# Editing a minibinder against an agenet domain-containing protein

The target is an agenet domain-containing protein from Undibacterium, or possibly one domain of it.

Target sequence: MNFKKSAFRSSLAILALSLSTSAFAELCTVGRATQVLWKGDWYKATITEAAPDKCKITYVGYTADDDEWVGPERLKIKVLWKGDWYPGRVIKKEGTSYLIGYDGYTSDDNEIVPLSRIQVR

Starting binder sequence: NPPPPPQAIAAQYERYLYFLRLARQLRRRAQRLQQELEERAQQGEPLGSPAMRELRRRLASAQDEAEDAEEDADFMLRILRRMIAEAQ

Modelled complex:
Amino acid sequence: MNFKKSAFRSSLAILALSLSTSAFAELCTVGRATQVLWKGDWYKATITEAAPDKCKITYVGYTADDDEWVGPERLKIKVLWKGDWYPGRVIKKEGTSYLIGYDGYTSDDNEIVPLSRIQVR
Amino acid sequence: NPPPPPQAIAAQYERYLYFLRLARQLRRRAQRLQQELEERAQQGEPLGSPAMRELRRRLASAQDEAEDAEEDADFMLRILRRMIAEAQ
């Protein structure tokens, strides 16, 4: 006798899923040091603000006039694997997860991971 | 989990070497950028010119990236040593 109530729960679940789109903001820890890819090279930066799909950064040695909003593909990251943090890169967003590659490994080792396995470095 | 097989240890050694080679490559790039800066300065180009500022930025980036590659090599070496110890 419980099947006519399941559609009600599905509607509430859809609403709860919409709130998870801000999860990337947790990667953008204000004050954290990172590196940003700019014109083919990595530059040291500090995270100053967070948004759902990007971090605002200040480049070390520059003023706020040069601040930039950057997506995850432009951030130097590490990926948690079997208890250790490995150097890596975000290739693209895959729904609520991310396709990442491991530095020094081939594309055969690329992996879709949740944000909980990613940190900026 | 079983101890790591010998092929996993050999692969981890190759990852260590990857970052060592990357660090050397970046140090050589930094040396070339430093030489270009010195040559232009000797020819009288102002340090504040747009080209000289760009060279200094690229030099700093190459040096920072080399340091990161050296740190990543050290990390890979620590993982390798742990794998060897677990295989004993």

All structures and binding effects described here are computed, not measured.

## The surface around the target's D41 and W42

What happens with S to R at position 61 of the starting binder, our reference for comparison? This serine, on helix 2, hydrogen bonds to the backbone of the target's W42 and rests against its Y43. The variant scores far below the reference, and it cannot be placed on the target with confidence. A serine that reaches the target's backbone probably sits in a tight space, with little room for arginine.

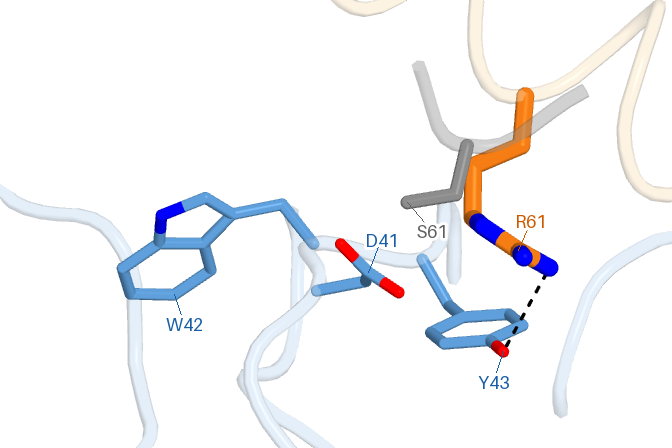
S to R at position 61 beside the target's D41, W42 and Y43, with the old side chain gray, the new one orange and target residues blue. The close-ups each come from a single predicted structure, whose polar contacts are dashed; only those that persist from model to model count as bonds in the text.

How does R to F at position 29 fare? Here, on helix 1, the arginine forms a salt bridge with the target's D41. The result is a large predicted loss, with no reliable bound structure. Phenylalanine offers a carboxylate neither a positive charge nor a hydrogen bond, which may explain the cost.

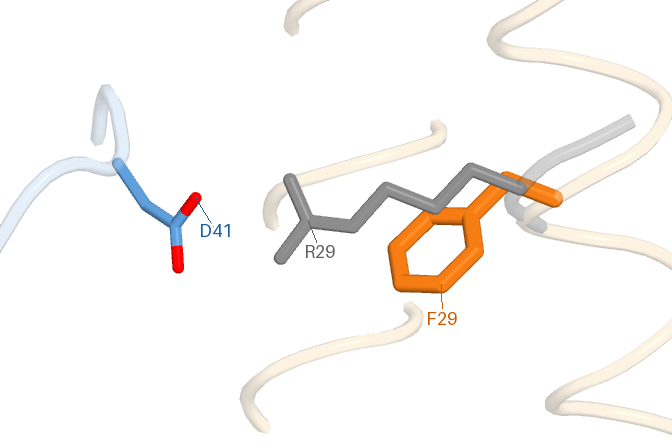
R to F at position 29, shown with the target's D41.

The binder's R58 also pairs with the target's D41, this time from helix 2, so what follows from R to Y at position 58? The variant is a poorer predicted binder, and its position on the target is uncertain. Tyrosine can donate a hydrogen bond, but in this reference that seems an inadequate substitute for a charged partner.

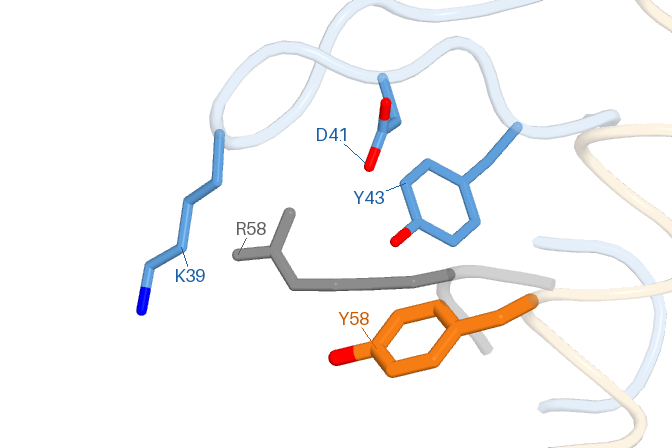
R to Y at position 58, near the target's K39, D41 and Y43.

What about R to N at position 29, which puts a small polar residue in place of the arginine bridging to the target's D41? It scores below the reference. No dependable complex emerges, though the drop is smaller than with phenylalanine. A polar group may be easier to accommodate here, yet asparagine is short and neutral and cannot restore the salt bridge.

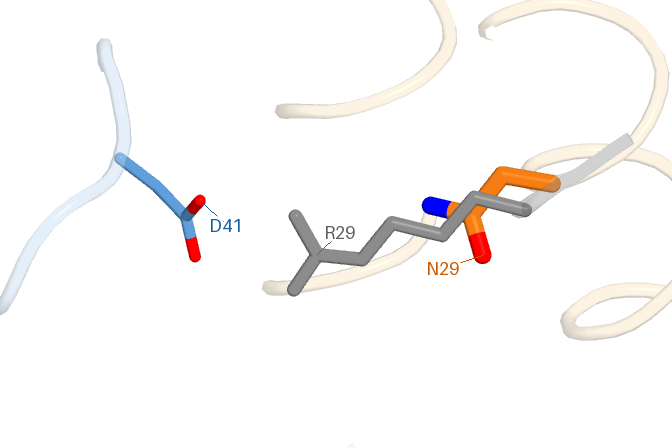
R to N at position 29, with the target's D41 alongside.

The binder's E65 lies against the target's W42, close to the like charge of D41. What should we expect from E to W at position 65? The edit is predicted to diminish binding, and it leaves the binding geometry unresolved. Any relief from removing the negative charge is perhaps outweighed by the bulk of the indole ring.

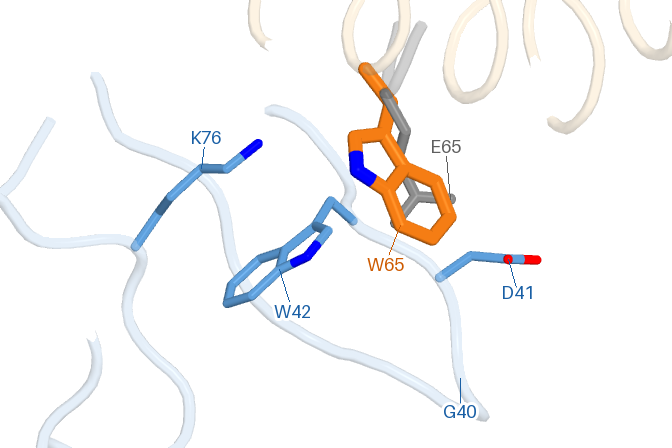
E to W at position 65, among the target's G40, D41, W42 and K76.

## Helix 1 and the middle of helix 2

Does A to E at position 11 matter, where the alanine on helix 1 makes no consistent contact with the target? The variant scores about level with the reference, and the edit is not kept. The glutamate finds no regular partner either, so this position probably lies outside the interface.

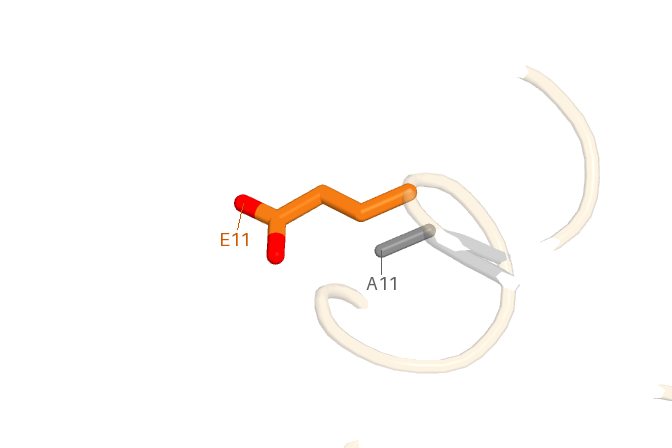
A to E at position 11, with no target residue near enough to draw.

How does S to K at position 61 compare with the serine, which touches the target's Y43 and bonds to the W42 backbone? It brings a large predicted loss, and no trustworthy placement of the binder. Lysine and arginine are both long and positive, so crowding is a plausible shared cause, although these variants cannot separate size from charge or from the missing hydroxyl.

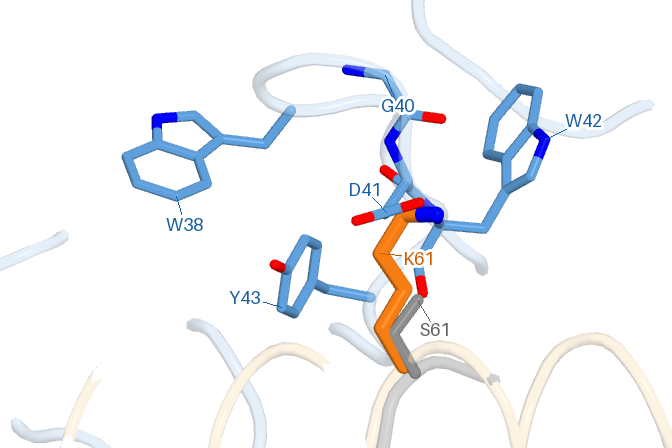
S to K at position 61, overlaid on the reference's pose, with the target's W38, G40, D41, W42 and Y43.

On helix 1, the binder's R15 leans against the target's Y105. What comes of R to N at position 15? This variant is a poorer predicted binder, without a well-defined bound arrangement. Asparagine's short, polar side chain may be an unsuitable neighbour for the tyrosine ring, but there are no reliable contacts to confirm it.

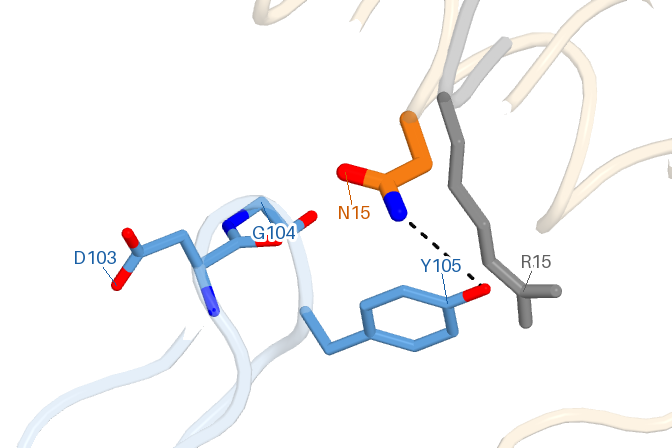
R to N at position 15, beside the target's D103, G104 and Y105.

And R to Y at position 29, which offers the target's D41 a hydroxyl in place of the arginine's salt bridge? It scores far below the reference, and how it would dock is unclear. Every replacement tried here removes the charge and loses ground, with the aromatic ones losing most. That suggests both a need for the charge and a penalty for a rigid ring.

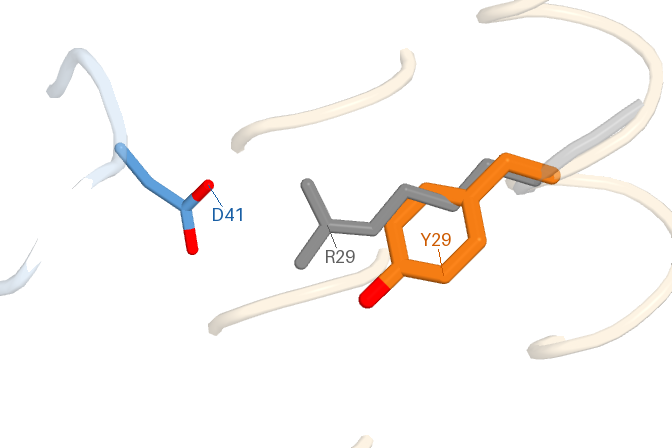
R to Y at position 29, superimposed on the reference's pose near the target's D41.

## Salt bridges along helix 2

Near its C-terminus, the binder's R82 forms a salt bridge with the target's D84. What does reversing the charge, R to E at position 82, do? Predicted binding is essentially unchanged, and the reference keeps its arginine. The glutamate now sits near the like charge of D84, so the contacts do not explain the result. Perhaps water screens charges at this end of the helix.

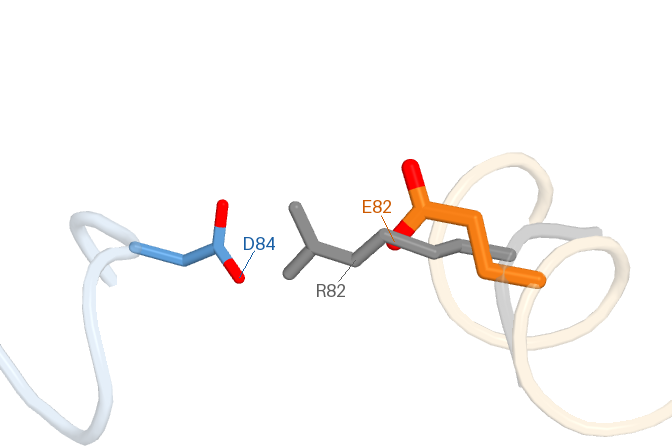
R to E at position 82, next to the target's D84.

What of D to L at position 72, where the aspartate touches the target's P87 and pairs with its R121? The predicted loss is large, and no convincing complex is found. Leucine could in principle lie against proline, but it cannot balance arginine's charge, so this salt bridge seems to matter much more than the one at position 82.

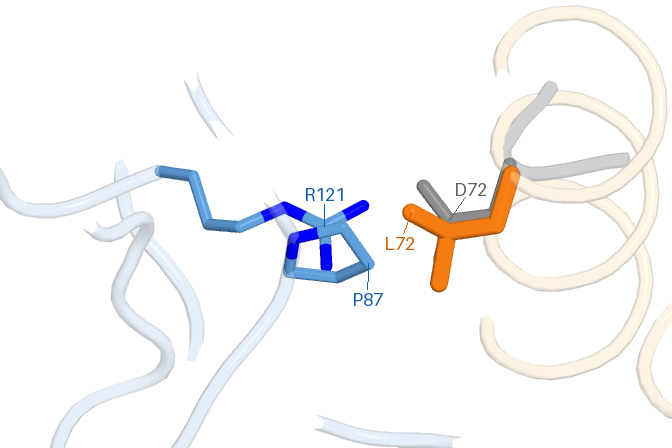
D to L at position 72, laid over the reference's pose, with the target's P87 and R121.

How does the binder respond to R to Q at position 58, trading a salt bridge to the target's D41 for a flexible, neutral amide? The variant scores below the reference, with its placement in doubt. Glutamine and tyrosine differ greatly in shape, so their shared loss suggests that the starting design benefits from a positive charge here.

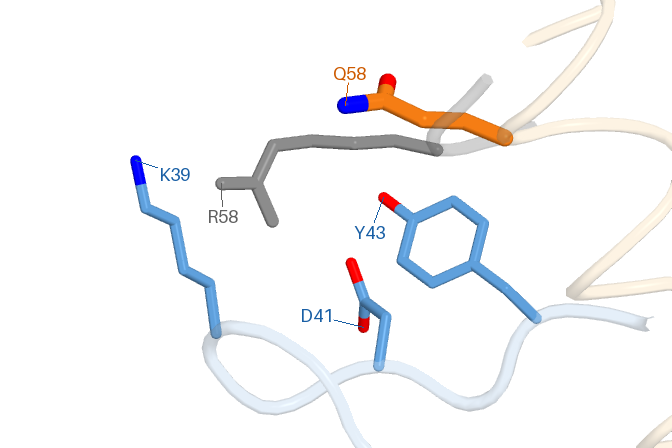
R to Q at position 58, shown with the target's K39, D41 and Y43.

## Contacts with the target's Y105, W42, K44 and Y86

What if the arginine lying against the target's Y105 gives way to a long, uncharged side chain, R to M at position 15? This is predicted to diminish binding, and the bound structure is too uncertain to read. Length and hydrophobic character alone apparently do not reproduce what arginine provides in this reference.

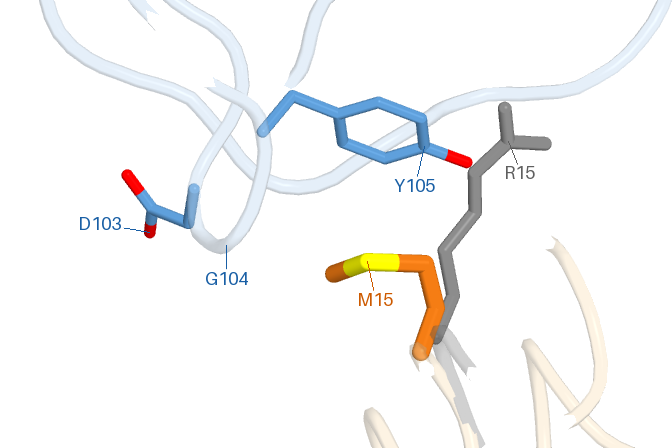
R to M at position 15, near the target's D103, G104 and Y105.

Where does E to Q at position 65 lead, given that the glutamate rests on the target's W42 near the negative D41? The variant scores far above the starting design and becomes the reference. Glutamine keeps the W42 contact and hydrogen bonds to the target's Q35 and K76. Elsewhere, the binder's R58 gains hydrogen bonds to the target's Y43 and to the backbone of K39. The likely explanation is that glutamine removes the repulsion while preserving glutamate's shape and polarity, which tryptophan does not preserve.

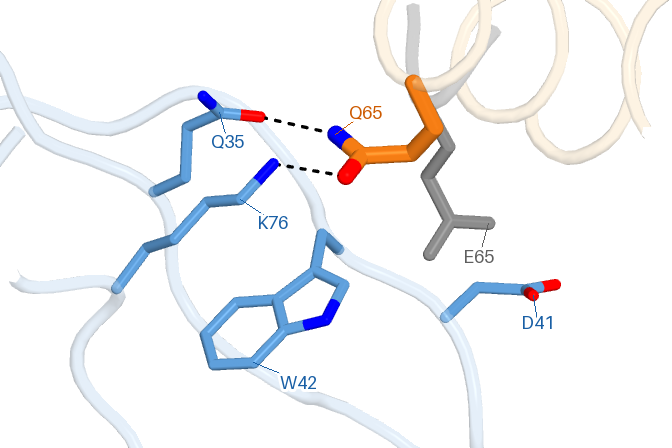
E to Q at position 65, among the target's Q35, D41, W42 and K76.

Next door, the binder's D64 lies against the target's K44 and forms a salt bridge with it. What is the effect of D to H at position 64? It is a predicted loss against the new reference. Histidine still touches K44, but the salt bridge is gone. The binder's R58 also loses its new hydrogen bonds, while Q65 gives up its bond to the target's Q35 and comes against D41. The charge pair may help hold this whole stretch of helix in place.

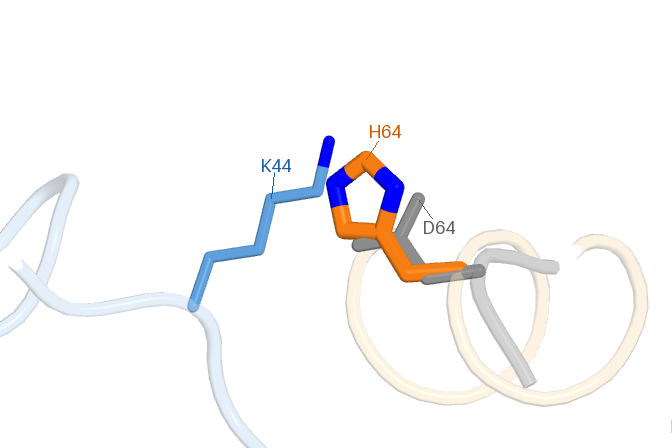
D to H at position 64, beside the target's K44.

What does M to L at position 76 change, where methionine contacts the target's Y86 and P87? The variant is a poorer predicted binder than the reference. Leucine retains Y86 but no longer meets P87. Both side chains are hydrophobic, so the difference probably lies in the reach and flexibility of unbranched methionine.

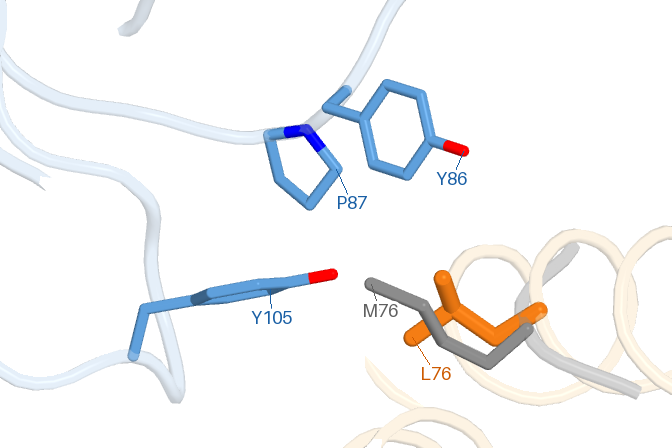
M to L at position 76, with the target's Y86, P87 and Y105.

## The surfaces around the target's Y62 and Y105

In the current reference, the binder's R57 lies against the target's Y62 and hydrogen bonds to it. How does R to W at position 57 turn out? It is predicted to boost binding, and the variant, which also carries Q65, becomes the reference. Tryptophan nestles among the target's W38, Y43, Y59 and Y62, an aromatic cluster that plausibly suits a broad, flat ring.

Other contacts shift too. The binder's R53 gains a hydrogen bond to the backbone of the target's G61, and Q65 gains one to the target's D41. The binder's R58 loses its salt bridge to D41 and its bonds to Y43 and the K39 backbone, so those contacts appear dispensable in this setting.

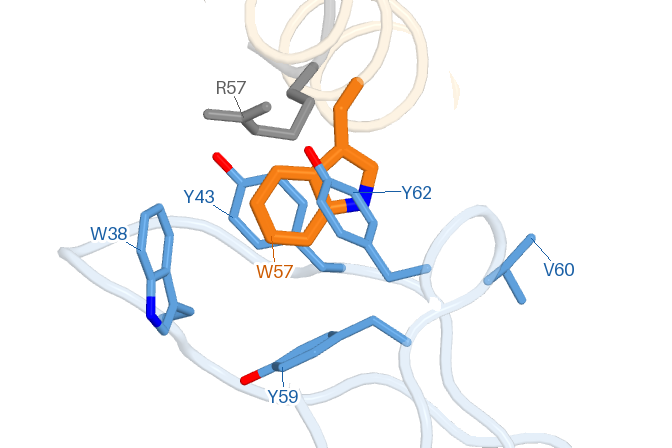
R to W at position 57, among the target's W38, Y43, Y59, V60 and Y62.

With tryptophan touching the target's W38, Y43, Y59 and Y62, what happens on making W to F at position 57? The variant scores below the reference, so tryptophan stays. Phenylalanine meets the same residues, and the list of partners alone does not explain the drop. Its smaller ring presumably fills the space less completely.

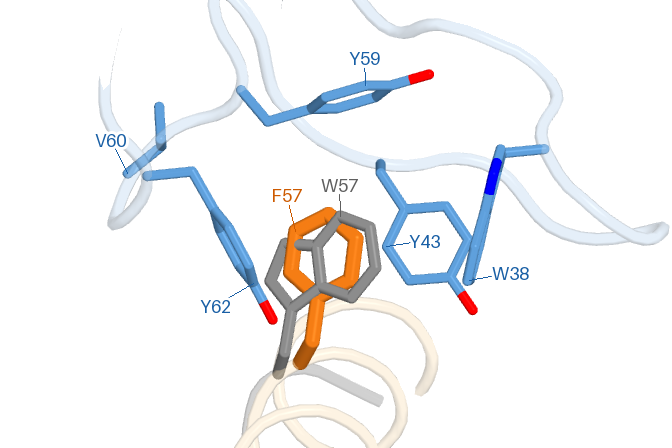
W to F at position 57, with the target's W38, Y43, Y59, V60 and Y62.

What about R to A at position 15, trimming the side chain that rests on the target's Y105 to a methyl group? This yields a predicted gain, and the edit is carried forward. Alanine still touches Y105, and the binder's M76 now reaches that tyrosine as well. A very small side chain may let the surfaces settle closer than asparagine or methionine would. Those edits are judged in the starting design, however, so the changed background could also account for the difference.

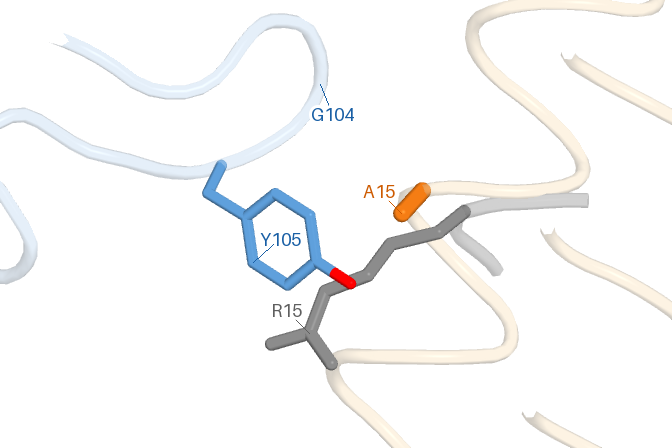
R to A at position 15, beside the target's G104 and Y105.

## The interface as a whole

The best design combines E to Q at position 65, R to W at position 57 and R to A at position 15. It is a far better predicted binder than the starting design, and its interface is modelled with confidence.

Final binder sequence: NPPPPPQAIAAQYEAYLYFLRLARQLRRRAQRLQQELEERAQQGEPLGSPAMRELRWRLASAQDQAEDAEEDADFMLRILRRMIAEAQ

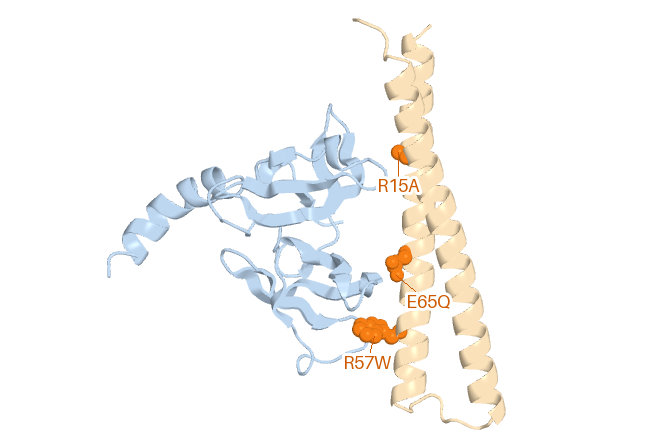
The whole final complex, with the target pale blue, the binder pale orange and the side chains that differ from the start as orange spheres.

So what does this target want from a binder? The predictions favor a large aromatic side chain at binder position 57, tryptophan over phenylalanine, for the cluster formed by the target's W38, Y43, Y59 and Y62. At position 65 they favor a neutral amide: in the final model, glutamine rests on the target's W42 and hydrogen bonds to D41. Between these, position 61 is best left as a small serine that bonds to the target's backbone.

They also favor particular charge pairs, matching the binder's R29, D64 and D72 with the target's D41, K44 and R121, respectively. The binder's R58 matters in the starting design but later loses its salt bridge, and position 82 tolerates either charge. Around the target's Y86, P87 and Y105, the preference is for flexible methionine at position 76 and, in the improved design, alanine at position 15. The binder's Q12, Y18, F19, D68, F75 and I79 also make contact, but no variant tests them.

The things to avoid, by these predictions, are a negative charge or a bulky ring at position 65, long positive side chains at 61, leucine at 76, and removal of the charges at 29, 64 and 72, especially by an aromatic ring at 29 or leucine at 72.